An asparagine in one of the target's loops sat in the middle of this site, with the nanobody's CDR3 running alongside it. The target was a NUDIX domain protein from Bacillota, possibly just one domain of it. All structures and binding outcomes here came from computation, and none was measured.

Target sequence: MKFNRTLTATVYIVNKDKVLLHNHKKYNTIFPVGGHIEADELPHEAALREAYEESGLKVNLYNDEKQLDLGRVQQLPRPINLLLENIGHEQENIDFIYFATTDTLNLRPGRGESSEFYWLTKEEIISNEDIKPHIREMALRALEYLS

Starting nanobody: QVQLQESGGGLVMTGGSLRLSCAVSGRTSGIYIMAWFRQAPGKEREFVSGMYMIGDDTYSADSVKDRFTISRDKTKNTVYLQMNSLKPEDTAVYYCAAIWWLSGKSLLSASSYNYWGQGTQVTVSS

Backbone model:
Amino acid sequence: MKFNRTLTATVYIVNKDKVLLHNHKKYNTIFPVGGHIEADELPHEAALREAYEESGLKVNLYNDEKQLDLGRVQQLPRPINLLLENIGHEQENIDFIYFATTDTLNLRPGRGESSEFYWLTKEEIISNEDIKPHIREMALRALEYLS
Amino acid sequence: QVQLQESGGGLVMTGGSLRLSCAVSGRTSGIYIMAWFRQAPGKEREFVSGMYMIGDDTYSADSVKDRFTISRDKTKNTVYLQMNSLKPEDTAVYYCAAIWWLSGKSLLSASSYNYWGQGTQVTVSS
């Protein structure tokens, strides 16, 4: 069976002890900000763009890699994880996962973006049965790394 | 693969105006922040003004925010610093800088920026 695969970037944004998740207008699923990596776009660029477009937030990416001098080669911020997500109908996303911080809780969602945003604590994430397992795991790890 | 080239510096009288330009060439997609820094003789490089390339939000140091304005021309890949009401203490070499993403560092810190121009001298005389 063949799967149609696309590249996506996802950002778990942390402020203090809370991580940002949201629910789209038509979906029953609570998930982080993110979206497709566009043609001619690097994964971290998509992460920064989607964070801004969906939430209005400017973010500071978590990156624990040493900055190297590689001459003509440019080192990129490494995603914290890379997930293969089966989204049904023989479709899969190769999802570049980033963790990030922001200095403010003030949201300015882009035109036509979800209006139901949640700043969730560790306890709220653990107790919410509507959060899918991979999202719960990544959100809890983002809080562990960044809070 | 990114090159930054400042221009527009020079000698100006107190109270005058200058407009600095920073031309960006090479691989320009994905730049997150462009900023201006300055360095007076015997001093460390200090933040002047910066701009997020997404959303065009700007930030300026308190000492200049009523006099200096950062802006850009999206069609030319050029960032500007409009400097008005210049004072002798504004005398410095002005540098354009760029960063592709922030990681654990302040946008106000020179150490956060990966790419730098060669600088343009601004001299404000009495």

Numbering ran sequentially along each chain, without an antibody scheme. The asparagine was target Asn60, and the site combined loops with helical residues from His44 to Tyr52. Mutations were always in the binder, and each design was compared with the parent sequence, meaning the best one so far.

The first design was p.Ile54Thr, in CDR2, where isoleucine lay against target Tyr52. It was far inferior by the score, and no reliable pose emerged. The smaller, polar threonine probably made a poor partner for the aromatic ring.

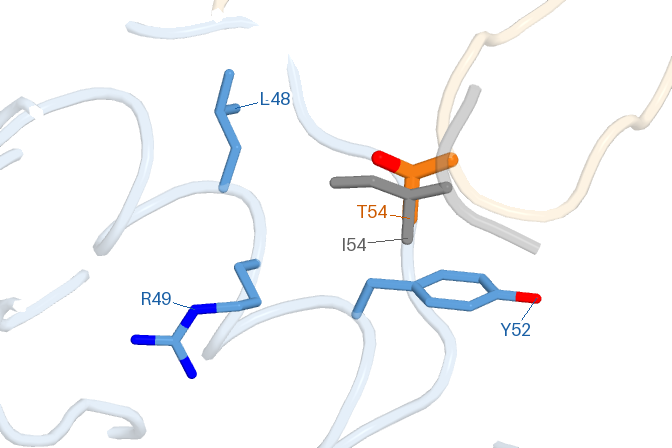
Binder p.Ile54Thr near target Leu48, Arg49 and Tyr52, with the old side chain gray, the new one orange and target residues blue. Here and below, any dashes link polar atoms that lie close in one sampled model; the text counts only contacts that most of the models share.

In CDR3, p.Ser103Thr changed a serine that hydrogen-bonded to the backbone of target Leu61 and, through its own backbone, to Asn60. This design was also much inferior, with no dependable placement. Threonine retained a hydroxyl, so its extra methyl may have disturbed the local geometry.

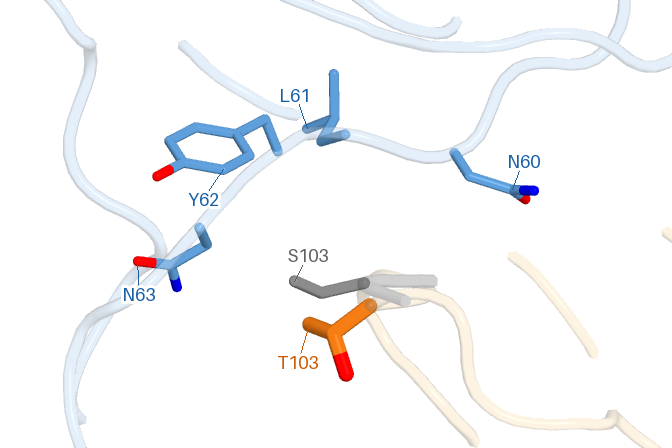
Binder p.Ser103Thr beside target Asn60, Leu61, Tyr62 and Asn63.

Next came p.Tyr32Leu/p.Trp101Asp. Tyr32 in CDR1 touched target Leu48 and hydrogen-bonded to the Val59 backbone, while Trp101 in CDR3 covered target His44, Asn63 and Pro77. By the score, the pair was far inferior. The pose became uncertain, and either lost ring could have been responsible.

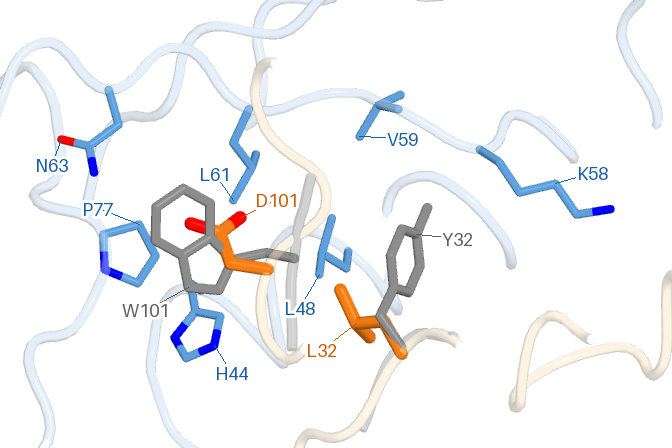
Binder p.Tyr32Leu/p.Trp101Asp overlaid on the parent pose, near target His44, Leu48, Val59 and Pro77.

The design p.Ile54His/p.Leu102Val altered the contact with target Tyr52 and a CDR3 leucine that rested on target Asn60 and shared a backbone hydrogen bond with Leu61. It proved inferior by a wide margin and could not be positioned reliably. Histidine's polarity and valine's shorter, branched shape were both plausible causes.

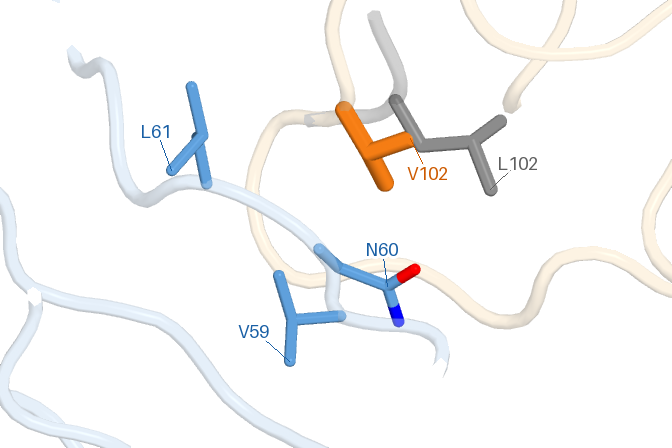
Binder p.Leu102Val next to target Val59, Asn60 and Leu61.

With p.Ile54Leu/p.Trp100Gln, the isoleucine on target Tyr52 changed along with a CDR3 tryptophan lying against target Gln74. This design was superior by the score and became the parent sequence. Leu54 kept the hydrophobic contact, and Gln100 hydrogen-bonded to Gln74. Pairing two amides made chemical sense, but neither mutation was tested alone.

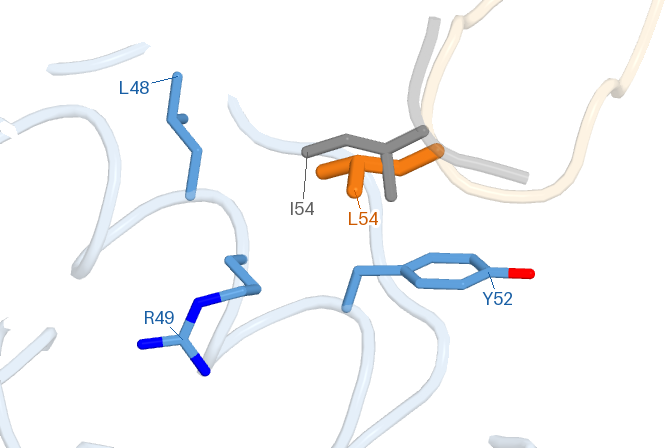
Binder p.Ile54Leu near target Leu48, Arg49 and Tyr52.

The mutation p.Tyr32Lys replaced the ring that touched target Leu48 and bonded to the Val59 backbone. The result was far inferior, without a trustworthy pose. Like the earlier leucine, lysine presumably could not supply both a flat packing surface and a well-placed hydroxyl.

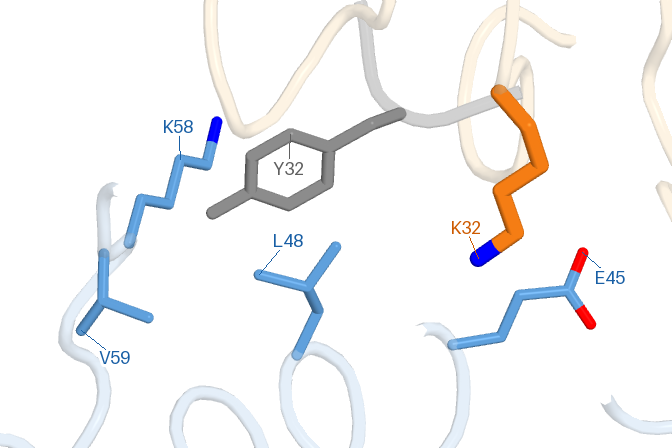
Binder p.Tyr32Lys among target Glu45, Leu48, Lys58 and Val59.

In p.Leu102Tyr, a ring replaced the leucine that lay on target Asn60 and paired with the Leu61 backbone. The score put this design far below the parent sequence. Tyr102 kept both interactions, so the contacts did not explain the drop.

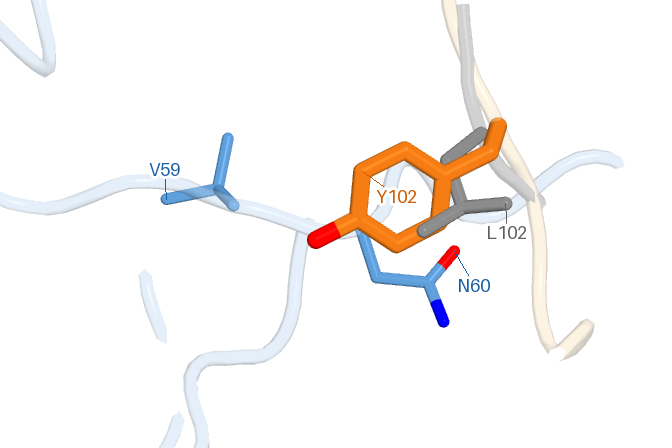
Binder p.Leu102Tyr beside target Val59 and Asn60.

Then p.Trp101Tyr changed the tryptophan, which in this parent sequence touched target His44, Leu61 and Pro77. The design came out superior and was carried forward. Tyr101 kept that packing and added a hydrogen bond to target Asn63, while the binder's Lys105 backbone gained one to Asn60. Tyrosine seemed to suit a nonpolar patch with a polar rim.

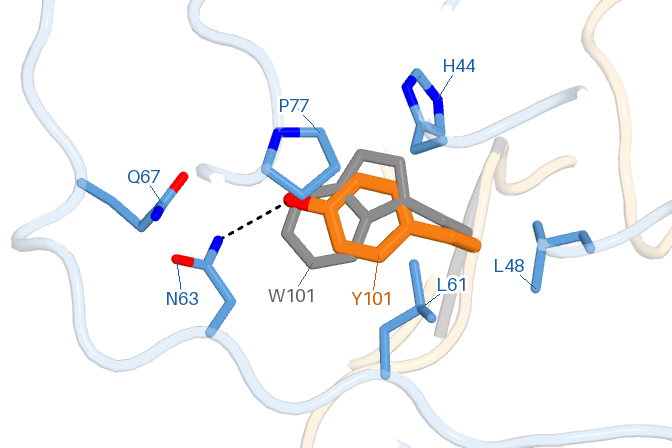
Binder p.Trp101Tyr among target His44, Leu61, Asn63 and Pro77.

The CDR2 design p.Leu54Ile/p.Gly55Asn changed the leucine on target Tyr52 and a glycine that only grazed that ring. It was greatly inferior by the score, with no convincing pose. Isoleucine had been tolerated at the start, which cast suspicion on losing the flexible glycine, though that was not isolated.

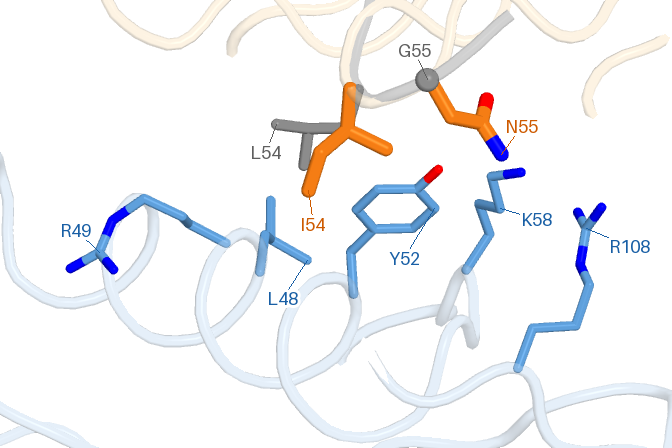
Binder p.Leu54Ile/p.Gly55Asn overlaid on the parent pose, near target Leu48, Arg49, Tyr52 and Lys58.

The mutation p.Ser112Ala affected a CDR3 serine with no lasting target contact. The design was far inferior. Ala112 just brushed target Asn60, and the pose shifted: CDR2 gained packing on target Leu48 and Tyr52, but binder Arg27 lost its hold on target Asp40, Leu42 and Glu45. The serine may have helped shape CDR3.

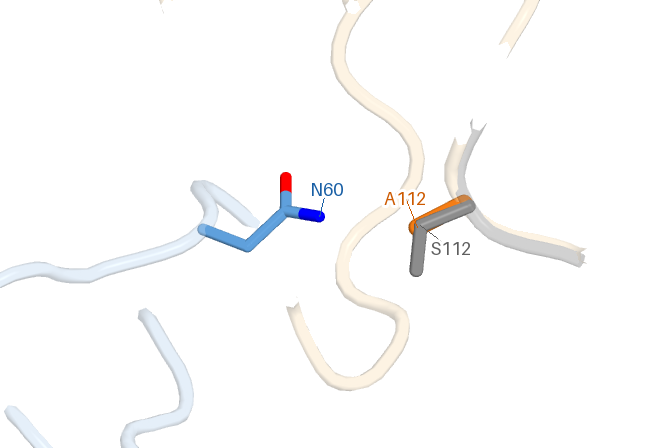
Binder p.Ser112Ala near target Asn60, with the parent overlaid on the new pose.

In p.Tyr32Phe/p.Tyr101Trp, both positions stayed aromatic. Tyr32 had touched target Leu48 and bonded to the Val59 backbone, and Tyr101 had covered target His44, Leu61 and Pro77 and bonded to Asn63. The pair was much inferior by the score, and its placement was unreliable. Both hydroxyls were gone, but tryptophan had been tolerated earlier, hinting that the one at position 32 mattered more.

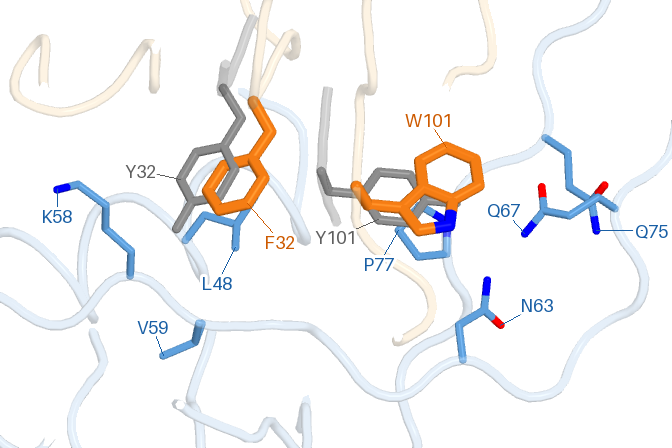
Binder p.Tyr32Phe/p.Tyr101Trp near target Leu48, Val59, Asn63 and Pro77.

With p.Asp57Trp, CDR2 gave up an aspartate that lay against target Lys58 and formed a salt bridge with it. This was inferior by a large margin. The nanobody adopted another pose, with Trp57 against target Leu48, Arg49, Tyr52 and Lys58. That packing apparently did not make up for the lost charge pair and original orientation.

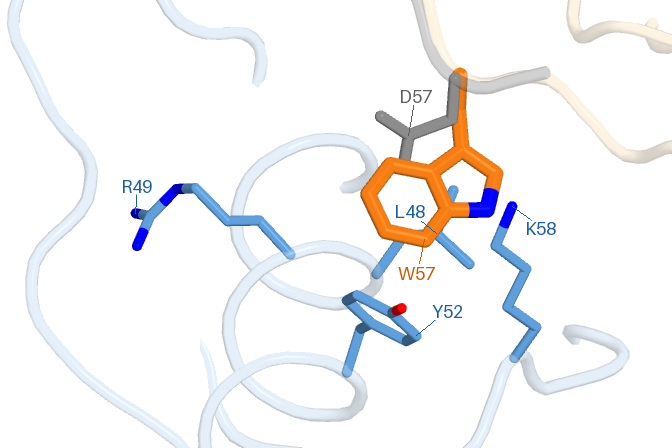
Binder p.Asp57Trp near target Leu48, Arg49, Tyr52 and Lys58, with the parent overlaid on the new pose.

The design p.Tyr52Ile/p.Ser103Arg replaced the binder's own Tyr52, a CDR2 ring resting on target Lys58, and the serine bonded to target Asn60 and Leu61. It was far inferior and yielded no credible pose. Arginine was a large substitute where even threonine had fared badly, but the lost ring may also have contributed.

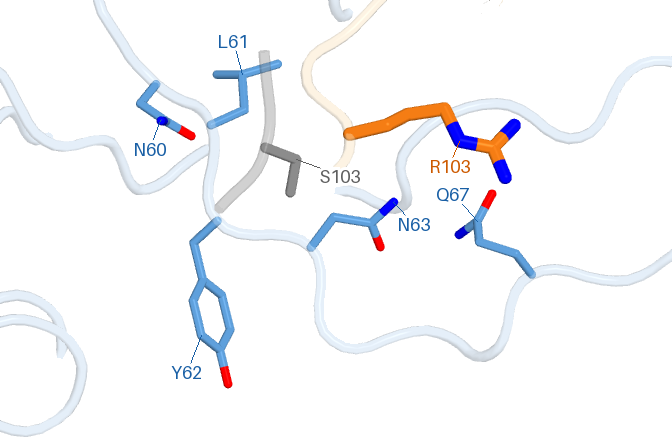
Binder p.Ser103Arg overlaid on the parent pose, beside target Asn60, Leu61, Asn63 and Gln67.

In p.Leu102Arg/p.Ser103Tyr, both neighbors bonded to target Asn60 or Leu61 were enlarged. By the score, the design was greatly inferior. Arg102 kept leucine's contacts and added a salt bridge to target Asp103, while Tyr103 reached target Asn63 and hydrogen-bonded to Gln67. However, serine's bond to the Leu61 backbone and binder Lys105's bond to Asn60 disappeared, which may have outweighed those gains.

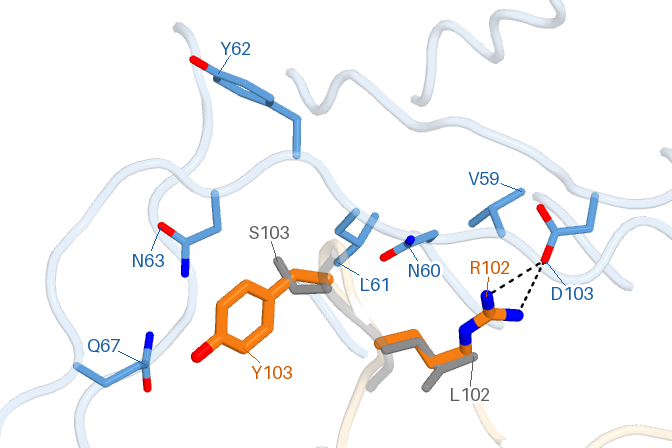
Binder p.Leu102Arg/p.Ser103Tyr near target Asn60, Leu61, Asn63, Gln67 and Asp103.

The mutation p.Ile99Val trimmed a CDR3 residue that had no consistent target contact. The design was superior by the score and became the parent sequence. Val99 made no steady contact either, so any benefit was probably indirect, perhaps through the loop's internal packing.

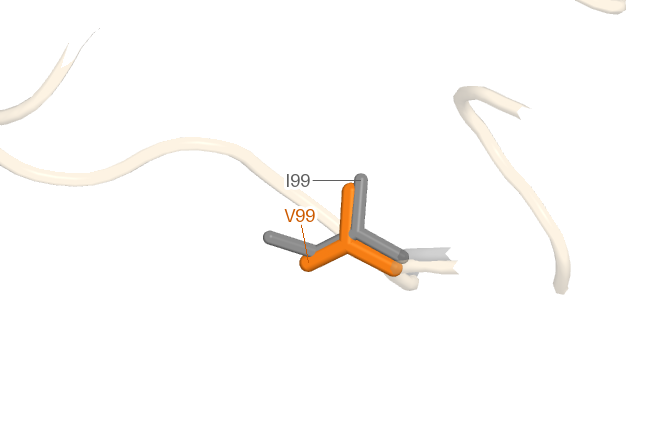
Binder p.Ile99Val, with no target residue close enough to be drawn.

With p.Asp57Glu, the acid that touched and salt-bridged target Lys58 was lengthened. The design was about level with the parent sequence, which was retained. Glu57 kept the salt bridge without the packing, suggesting that charge mattered more than length.

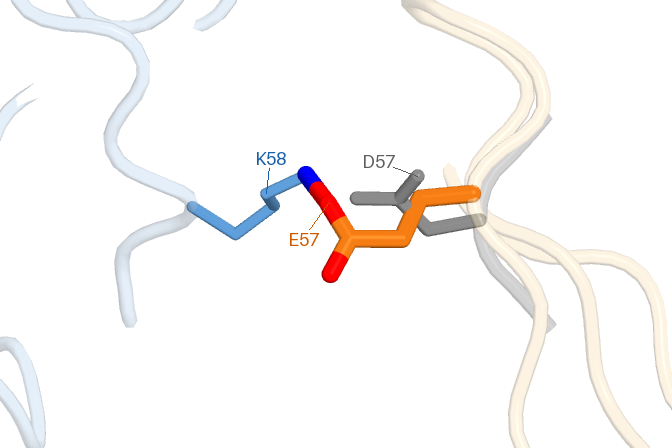
Binder p.Asp57Glu facing target Lys58.

The best design overall was p.Ile54Leu/p.Ile99Val/p.Trp100Gln/p.Trp101Tyr. It was far superior to the start by the score, and its interface was predicted with confidence.

Final nanobody: QVQLQESGGGLVMTGGSLRLSCAVSGRTSGIYIMAWFRQAPGKEREFVSGMYMLGDDTYSADSVKDRFTISRDKTKNTVYLQMNSLKPEDTAVYYCAAVQYLSGKSLLSASSYNYWGQGTQVTVSS

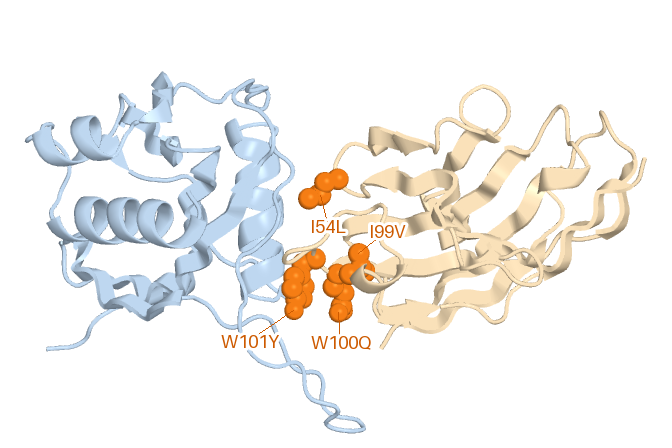
The final complex, with the target pale blue, the binder pale orange and the side chains that differ from the start as orange spheres.

The predictions favored a CDR3 that ran along target Asn60 and Leu61, using backbone hydrogen bonds from binder residues 102 to 105, with leucine at 102 and a small serine at 103. They preferred tyrosine at 101, covering target His44, Leu61 and Pro77 and bonding to Asn63. Glutamine at 100 facing target Gln74 and leucine at 54 on target Tyr52 were favored as a pair.

Elsewhere, the favored interface had binder Tyr32 on target Leu48 and the Val59 backbone, binder Arg27 reaching target Asp40, Leu42 and Glu45, and binder Tyr52 with either acid at 57 meeting target Lys58. Away from direct contact, it preferred binder Val99 and Ser112. The things to avoid, on these predictions, were replacing binder Tyr32, making position 54 polar, enlarging 102 or 103, and trading the charge at 57 for bulk.